The target was the DUF3006 domain-containing protein from Oceanobacillus iheyensis.

Target sequence: MKGIIDRFEKDFAVILVEEQQKEYVLQKSNLPTGCTINSVVQIDERNGQLHVTLDYQQKKQLQDKATALRKALLNKKNPSKLKRKK

Starting nanobody, numbered sequentially along the chain: QVQLQESGGGLVQAGGSLRLSCAASGRTSSIVLMGWFRKAPGKEREFVAAIFWPDDRTYYADSVKGRFAFSRDNAKNTVYLQMNSLKPEDTAVYYCVAAEYFGGGIKPASSYSYWGQGTQVTVSS

The predicted pose of the binder on its target:
Amino acid sequence: MKGIIDRFEKDFAVILVEEQQKEYVLQKSNLPTGCTINSVVQIDERNGQLHVTLDYQQKKQLQDKATALRKALLNKKNPSKLKRKK
Amino acid sequence: QVQLQESGGGLVQAGGSLRLSCAASGRTSSIVLMGWFRKAPGKEREFVAAIFWPDDRTYYADSVKGRFAFSRDNAKNTVYLQMNSLKPEDTAVYYCVAAEYFGGGIKPASSYSYWGQGTQVTVSS
């Protein structure tokens, strides 16, 4: 699945995944070298691990989708879905 | 890798209390979520509680809400599960678990990369 790095908070990175309409949180140190805010990443969730790789070719399309998702989340008085899920 | 070591299990009478501890060692800087599962004979593994590392939010199974309290000690990479008002149905092997990511909600057992050896909790009537 495809994601975009939305922000860094202290030692954590937040990745937006439009396909699932949610955020993923992981340690910055677990990101591949070269990840910055707005980097496009491929995410593969297997066997309790999250594999994150850079994807340069889809950056523009996913950045537009991430902008729309940020607006949708803010319009809902936007608690992170991470903060609200059991 | 991350190693998890539980302690604090034992035998207690119904209505009693126990405090479980789990110490994490190794590459603990990769952890985003820690928690507890339990396995009783004849039942599937059941989520008990979890703590979200970035802001210390806690999550509880409905069966333990109000009786169990999850906390952590950042200085020692240790988490605690205070279990009060114990019932015979709380009897199980309790496993400490850890994950390197959080995508929202209660996660299934297969989403946790690291598991402790388990500690037995037995609640007699």
């Amino acid at each position: 699945m495809k994601g975009i790095i939305d922000r860094f908070e202290k030692d954590f990175a937040v990745i937006l995944v439009e396909e699932q309409q949610k955020e993923y949180v992981l340690q910055k140190s677990n990101l591949p070298t070269g990840c910055t805010i707005n980097s496009v990443v491929q995410i593969d969730e297997r066997n309790g691990q999250l594999h994150v790789t850079l994807d340069y070719q889809q950056k523009k399309q996913l950045q537009d989708k991430a902008t729309a998702l940020r607006k949708a989340l803010l319009n809902k008085k936007n608690p992170s879905k991470l903060k609200r899920k059991k | 890798q991350v190693q998890l070591q539980e302690s604090g299990g034992g035998l207690v009478q119904a209505g009693g209390s126990l405090r479980l501890s789990c110490a994490a060692s190794g590459r603990t800087s990769s952890i985003v979520l820690m928690g507890w599962f339990r396995k009783a004979p004849g039942k599937e593994r059941e989520f008990v509680a979890a703590i979200f590392w970035p802001d210390d939010r806690t999550y509880y199974a409905d069966s333990v809400k109000g009786r169990f309290a999850f906390s952590r000690d950042n200085a020692k990479n240790t988490v605690y599960l205070q279990m009060n008002s114990l019932k015979p149905e709380d009897t199980a092997v309790y496993y400490c678990v850890a994950a390197e990511y959080f995508g929202g909600g209660i996660k299934p057992a297969s989403s946790y990369s690291y598991w402790g050896q388990g500690t037995q909790v037995t609640v007699s009537s």

Nothing was tested at the bench: all structures and effects on binding were computed by a model.

The bottom line on swapping the binder's phenylalanine 102 to asparagine, in CDR3, was poorer predicted binding. Phe102 had made a backbone-to-backbone hydrogen bond with the target's Val25, and the mutant could not be placed reliably. Asparagine has the same backbone groups, so a larger, less polar side chain may have helped hold them in position.

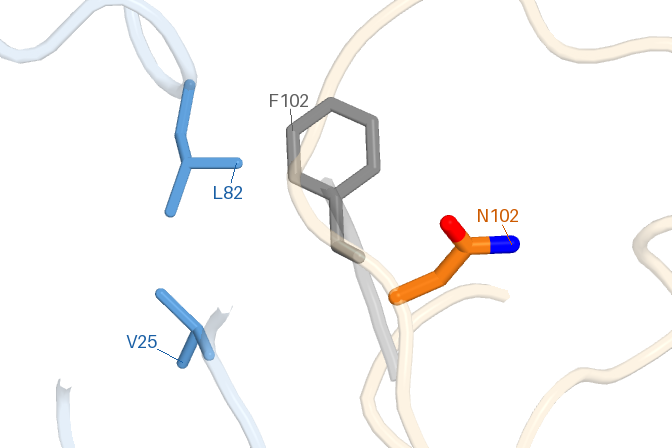
Phenylalanine 102 to asparagine, laid onto the parent's pose, with the old side chain gray, the new one orange and target Val25 and Leu82 blue. In every panel, a dashed line is a polar contact in that particular model; the discussion ignores those that don't recur across predictions.

The binder with phenylalanine 102 to leucine and glycine 105 to serine, both in CDR3, was predicted to match the parent. Leu102 kept the backbone bond to target Val25, suggesting that an aromatic ring was dispensable there. Position 105 had no consistent contact with the target before or after. The starting design remained the parent.

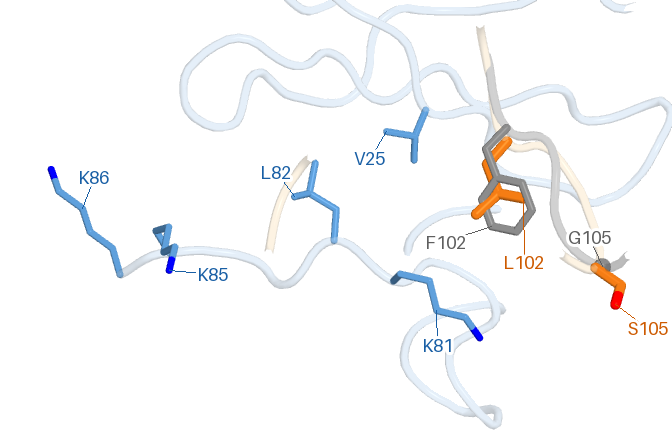
Phenylalanine 102 to leucine and glycine 105 to serine, with target Val25, Lys81, Leu82, Lys85 and Lys86.

Tyrosine 101 to tryptophan plus phenylalanine 102 to leucine, versus the parent: the predicted advantage went to the parent. In CDR3, Tyr101 had rested against the target's Tyr24, Glu45, Gln49 and Leu50 and hydrogen-bonded to Glu45. The mutant's placement was uncertain. Since Leu102 had just been tolerated, suspicion fell on tryptophan, which is bulkier and lacks the hydroxyl, though it was not tested alone.

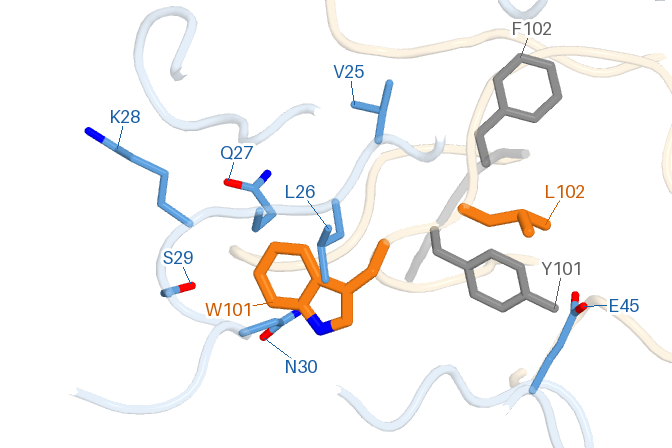
Tyrosine 101 to tryptophan and phenylalanine 102 to leucine, laid onto the parent's pose, with target Val25 through Asn30 and Glu45.

When the mutant with serine 29 to glutamine in CDR1 and proline 54 to phenylalanine in CDR2 was set against the parent, its modelled binding was about the same. Gln29 preserved a backbone hydrogen bond to target Gln27. Phe54 retained proline's contact with target Phe12 and also reached Val25, which the binder's Phe52 stopped touching. Binder Arg27 gained a hydrogen bond to target Asn30. These changes may have roughly balanced, and neither swap was kept.

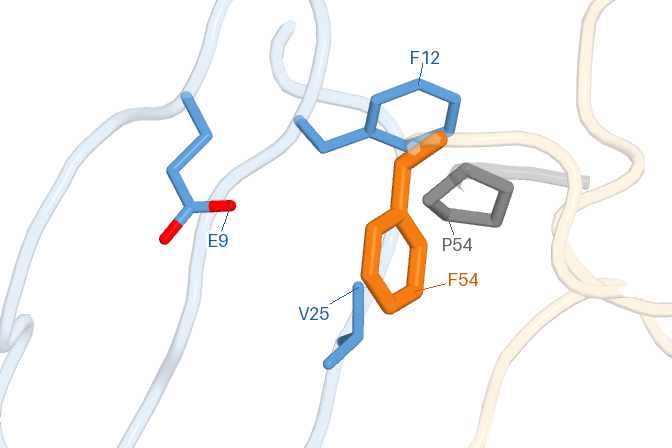
Proline 54 to phenylalanine, with target Glu9, Phe12 and Val25.

For phenylalanine 102 to threonine, the verdict was poorer predicted binding. No dependable pose emerged to preserve the backbone bond with target Val25. Threonine, like asparagine, is small and polar, which strengthened the inference that this position preferred hydrophobic bulk.

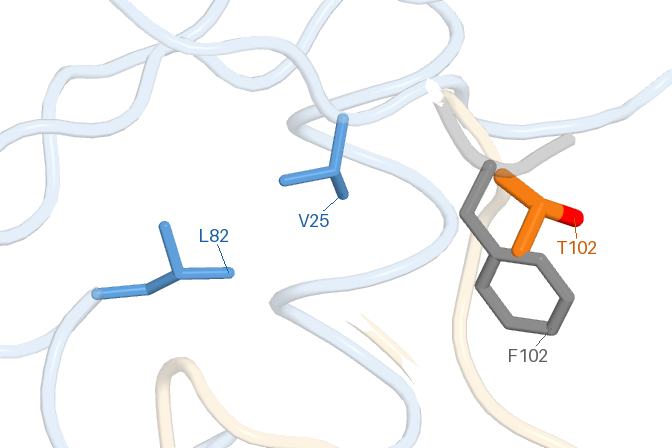
Phenylalanine 102 to threonine, with target Val25 and Leu82.

The binder carrying phenylalanine 102 to tyrosine was expected to bind about as well as the parent. The backbone bond to target Val25 survived, and binder Arg27 again picked up a hydrogen bond to target Asn30. A hydroxyl was apparently acceptable on a large ring, but it brought no clear benefit and the parent stayed.

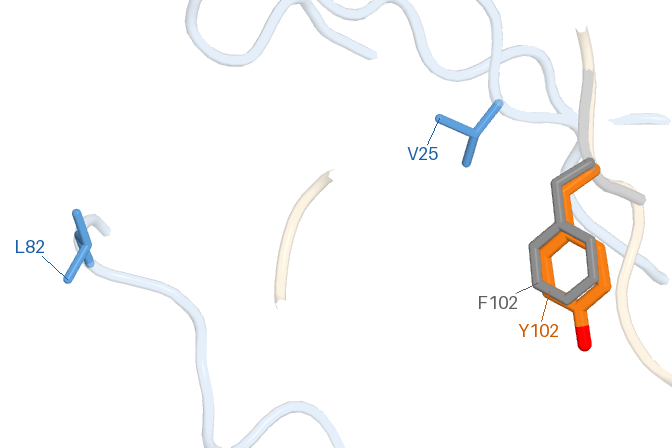
Phenylalanine 102 to tyrosine, with target Val25 and Leu82.

Phenylalanine 52 to tyrosine, in CDR2, versus the parent: the predicted advantage went to the mutant. Phe52 had leaned on the target's Val25, whereas Tyr52 only grazed it. The added hydroxyl made no identified bond to the target, so the contacts did not explain the gain. This mutant became the parent.

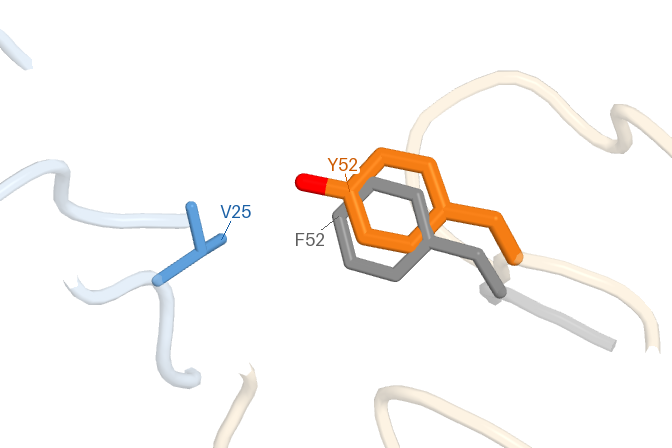
Phenylalanine 52 to tyrosine, with target Val25.

Compared with that parent, the mutant with proline 54 to isoleucine in CDR2 and glycine 103 to serine in CDR3 was indistinguishable in predicted binding. Ile54 kept the contact with target Phe12 and extended to Asp11. Position 103 traded a backbone hydrogen bond to target Lys22 for contact with Tyr24, while binder Ser30 gained a hydrogen bond to target Asn30. The extra contacts yielded no net gain, and the swaps were dropped.

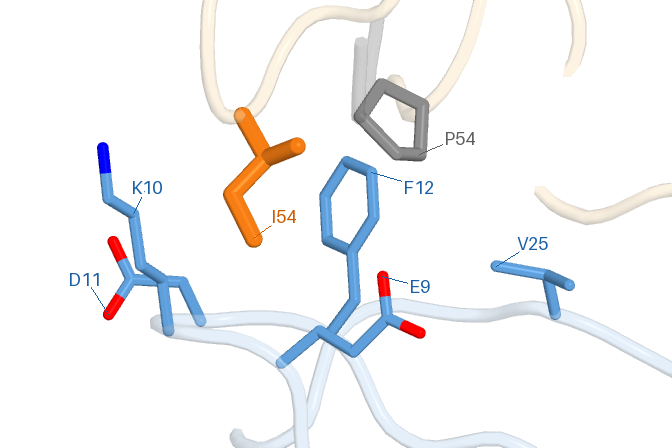
Proline 54 to isoleucine, with target Glu9 through Phe12 and Val25.

The upshot of glutamate 100 to phenylalanine with phenylalanine 102 to leucine, both in CDR3, was much poorer predicted binding. Glu100 had only brushed the target's Leu26, Asn30 and Gln49, while Phe102 had bonded to Val25. The model could not settle on a pose. Changing both neighbors of the binder's Tyr101 may have disturbed the loop, but neither swap could be blamed individually.

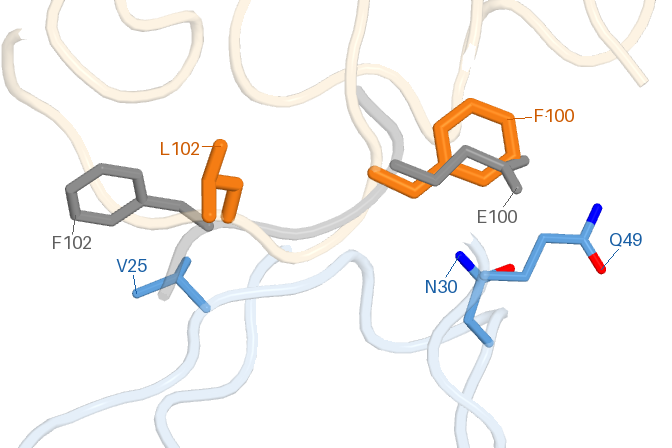
Glutamate 100 to phenylalanine and phenylalanine 102 to leucine, laid onto the parent's pose, with target Val25, Asn30 and Gln49.

The binder with arginine 27 to leucine and valine 32 to aspartate, both in CDR1, was predicted to fall far short of the parent. Arg27 had lain at the fringe, near target Asn30 and Gln49, while Val32 had nestled against target Phe12 and Leu26. No reliable pose remained. Burying a charge against hydrophobic residues is costly, making Asp32 a plausible cause, although losing the arginine could have contributed.

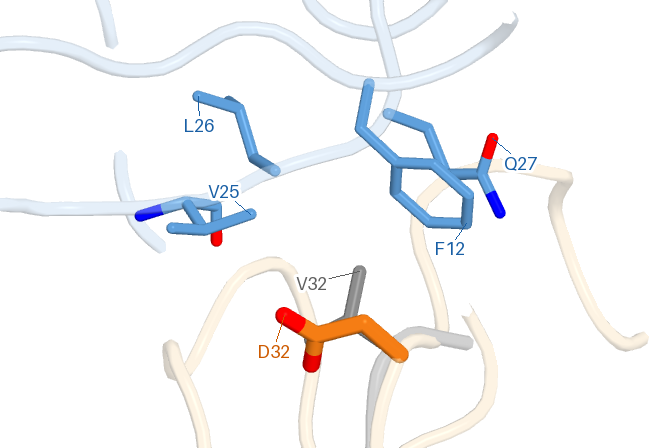
Valine 32 to aspartate, laid onto the parent's pose, with target Phe12, Val25, Leu26 and Gln27.

Tyrosine 101 to asparagine plus serine 113 to alanine, both in CDR3, versus the parent: the prediction strongly favored the parent. Tyr101 had contacted target Tyr24, Glu45, Gly48, Gln49 and Leu50, and Ser113 had touched Gly48 and hydrogen-bonded to its backbone. The mutant had no trustworthy placement. Asparagine was probably too short to replace the ring, but the serine's hydroxyl had been removed too.

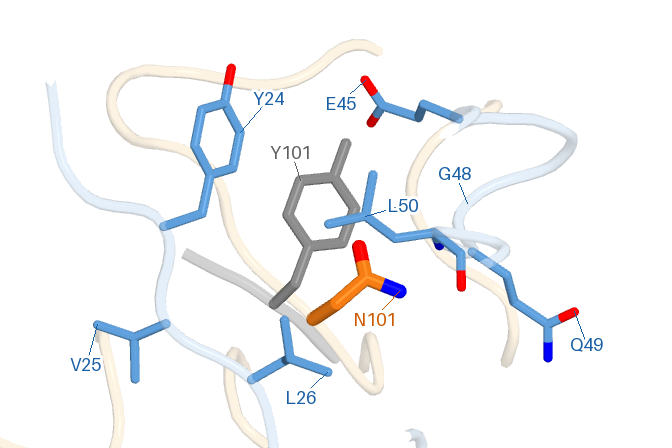
Tyrosine 101 to asparagine, with target Tyr24, Leu26, Glu45, Gly48, Gln49 and Leu50.

Set against the parent, the mutant with valine 32 to phenylalanine and tyrosine 101 to leucine was far inferior in modelled binding. Its pose was unresolved, even though both new side chains were hydrophobic. Phe32 may have crowded the space valine occupied beside target Phe12 and Leu26, and Leu101 offered neither a flat ring nor a hydrogen bond to target Glu45. Either could have been responsible.

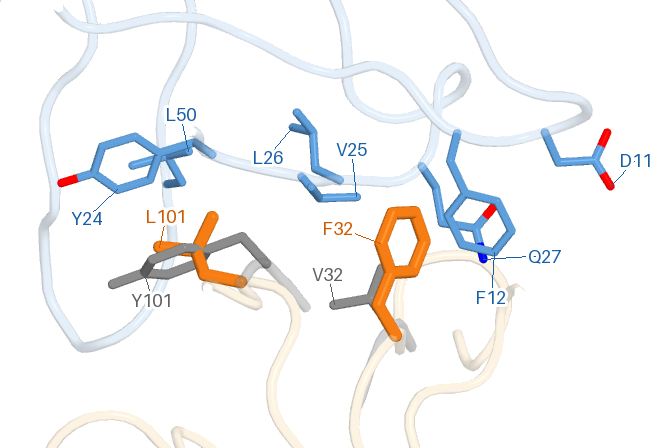
Valine 32 to phenylalanine and tyrosine 101 to leucine, laid onto the parent's pose, with target Asp11, Phe12, Tyr24 through Gln27 and Leu50.

The bottom line on proline 54 to isoleucine with glycine 103 to proline was much poorer predicted binding. The parent's contacts from these positions, to target Phe12 and Lys22 respectively, gave way to an uncertain pose. Ile54 had been tolerated alongside Ser103, which pointed to the new proline. Its ring restricts the backbone and removes the amide hydrogen, so it likely distorted CDR3.

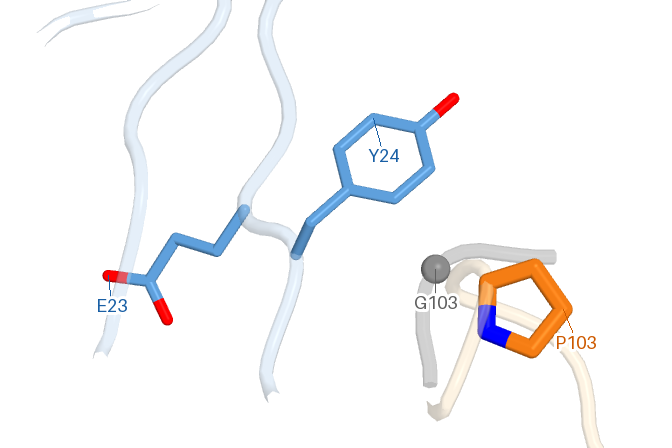
Glycine 103 to proline, laid onto the parent's pose, with target Glu23 and Tyr24.

The binder with tyrosine 101 to arginine and glycine 104 to arginine, both in CDR3, was predicted to underperform the parent. Gly104 had only skimmed target Lys22, and the mutant could not be positioned with confidence. Arg101 might in principle have paired with target Glu45, but it probably fitted the tyrosine's site poorly. Arg104 may also have been repelled by the target's lysine.

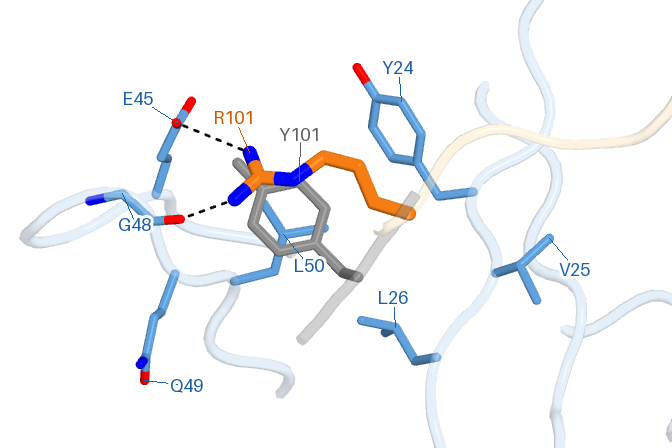
Tyrosine 101 to arginine, with target Tyr24, Leu26, Glu45, Gly48, Gln49 and Leu50.

Tyrosine 52 to isoleucine plus tyrosine 101 to phenylalanine, versus the parent: the predicted edge went to the parent. Phe101 kept the ring's contacts but could not hydrogen-bond to target Glu45, and Ile52 lost the faint touch on target Val25. Binder Gly103 also lost its bond to target Lys22. New contacts, from binder Val32 to target Val25 and a salt bridge from binder Lys107 to target Glu45, did not compensate. The ring at 101 seemed enough to hold a pose, but the deficit could have come from either swap.

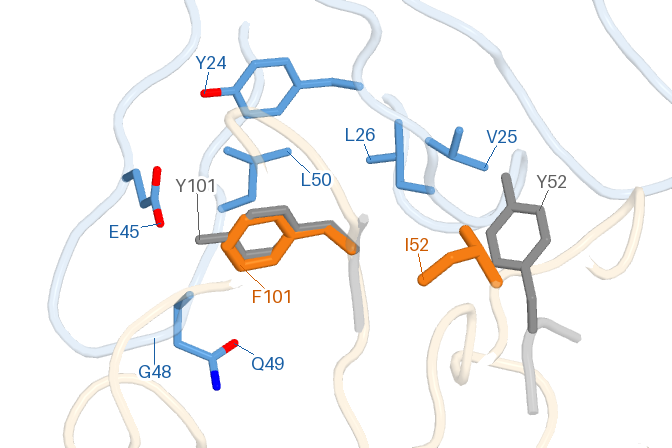
Tyrosine 52 to isoleucine and tyrosine 101 to phenylalanine, with target Tyr24, Val25, Leu26, Glu45, Gly48, Gln49 and Leu50.

When the mutant with glutamate 100 to phenylalanine and serine 113 to alanine was compared with the parent, its predicted binding was far superior. Phe100 lightly touched target Val25, Leu26 and Gln27, and Ala113 stayed against target Gly48 without the hydrogen bond. Binder Ser30 bonded to target Asn30, and binder Lys107 formed a salt bridge with target Glu45. Removing a negative charge may have suited that neighborhood, but the contacts explained the size of the gain poorly. Each swap had earlier appeared in a losing pair, showing how much context can matter. Both were carried forward.

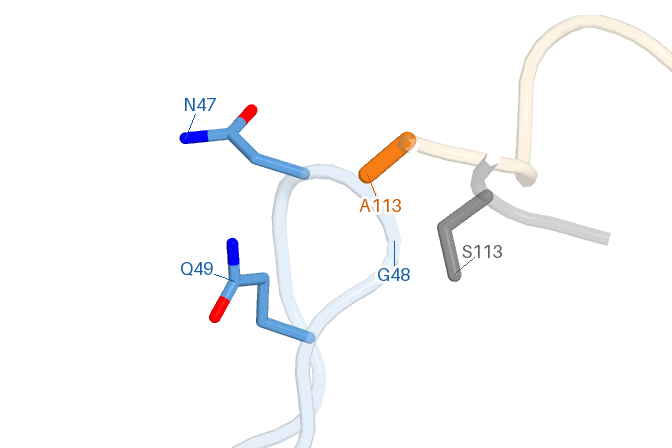
Serine 113 to alanine, with target Asn47, Gly48 and Gln49.

The verdict on tryptophan 53 to tyrosine in CDR2 with glycine 103 to serine was improved predicted binding. Position 53 only grazed target Phe12 with either ring. Gly103 had by now been loosely touching target Lys22, Glu23 and Tyr24, whereas Ser103 sat firmly against Tyr24. That closer fit may have helped, although serine had appeared in an earlier tie and was never tested alone. This mutant became the parent.

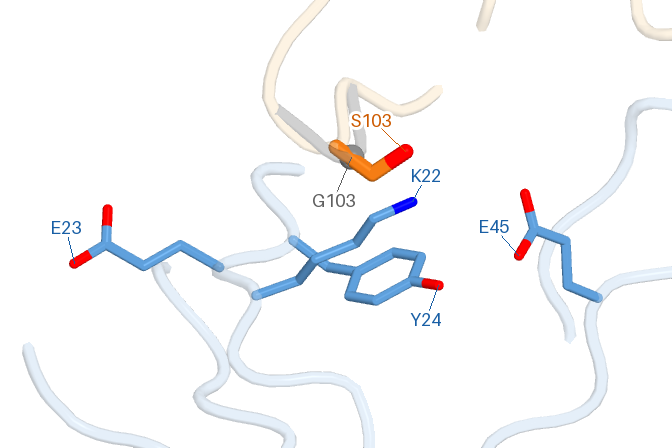
Glycine 103 to serine, with target Lys22, Glu23, Tyr24 and Glu45.

The binder with serine 103 to threonine was expected to match the parent. Thr103 lay against target Tyr24 just as serine had, so the extra methyl group apparently fitted without adding anything. Serine was retained.

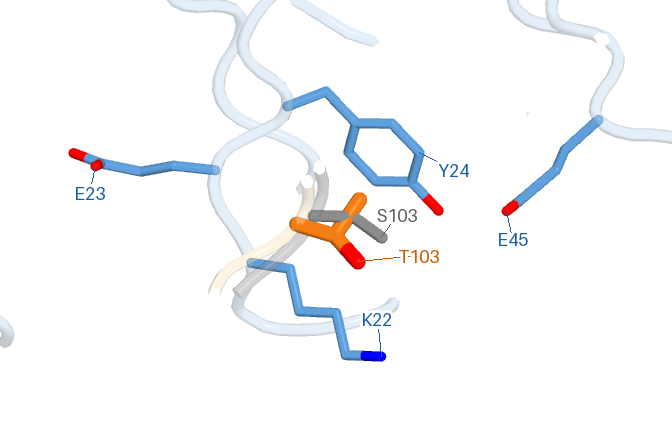
Serine 103 to threonine, with target Lys22, Glu23, Tyr24 and Glu45.

Tyrosine 101 to glycine versus the parent: the prediction favored the parent by a wide margin. The swap removed the side chain that had met target Tyr24, Gln49 and Leu50 and bonded to Glu45, and no convincing pose remained. Made alone, it was the clearest evidence that Tyr101 anchored the interface.

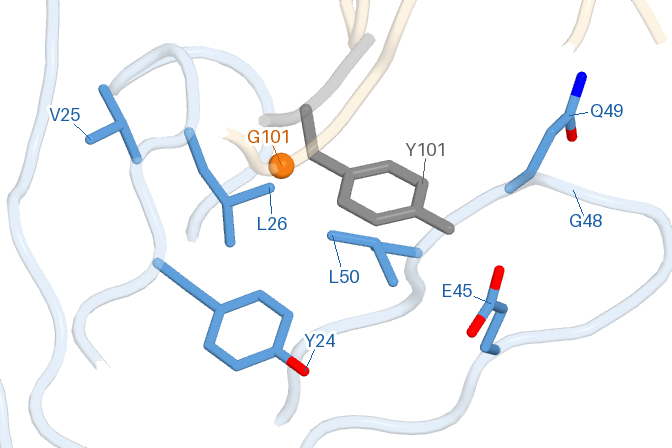
Tyrosine 101 to glycine, with target Tyr24, Leu26, Glu45, Gly48, Gln49 and Leu50.

The best design therefore carried phenylalanine 52 to tyrosine, tryptophan 53 to tyrosine, glutamate 100 to phenylalanine, glycine 103 to serine and serine 113 to alanine. It was predicted to bind far better than the starting nanobody, with a confidently modelled interface.

Final sequence: QVQLQESGGGLVQAGGSLRLSCAASGRTSSIVLMGWFRKAPGKEREFVAAIYYPDDRTYYADSVKGRFAFSRDNAKNTVYLQMNSLKPEDTAVYYCVAAFYFSGGIKPASSYAYWGQGTQVTVSS

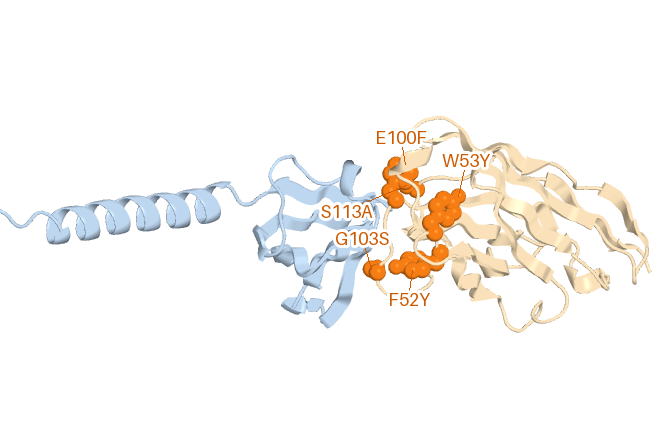
The final complex, with the target pale blue, the binder pale orange and side chains that differ from the start as orange spheres.

Above all, the predictions favored tyrosine at binder position 101, with its ring against target Tyr24, Gln49 and Leu50 and its hydroxyl available to Glu45. Beside it, they favored phenylalanine, tyrosine or leucine at 102, bonding through the backbone to target Val25, and serine or threonine at 103, against target Tyr24. The target's Phe12 and Leu26 were suited by a compact hydrophobic valine at binder position 32, while position 54 accepted several nonpolar residues against Phe12. Tyrosine was preferred to phenylalanine at 52, while Phe100 with Ala113, and Tyr53 with Ser103, were supported only as pairs.

Polar contacts completed the modelled interface: the binder's Ser29 and Ile31 made backbone bonds to target Gln27, its Arg27 and Ser30 bonded to target Asn30, its Tyr114 bonded to target Gln49, and its Lys107 paired with target Glu45. The predictions argued against replacing the binder's Tyr101 or putting small polar residues at 102. On evidence from paired swaps only, they also disfavored proline at 103, charge or extra bulk at 32, and combining Phe100 with Leu102.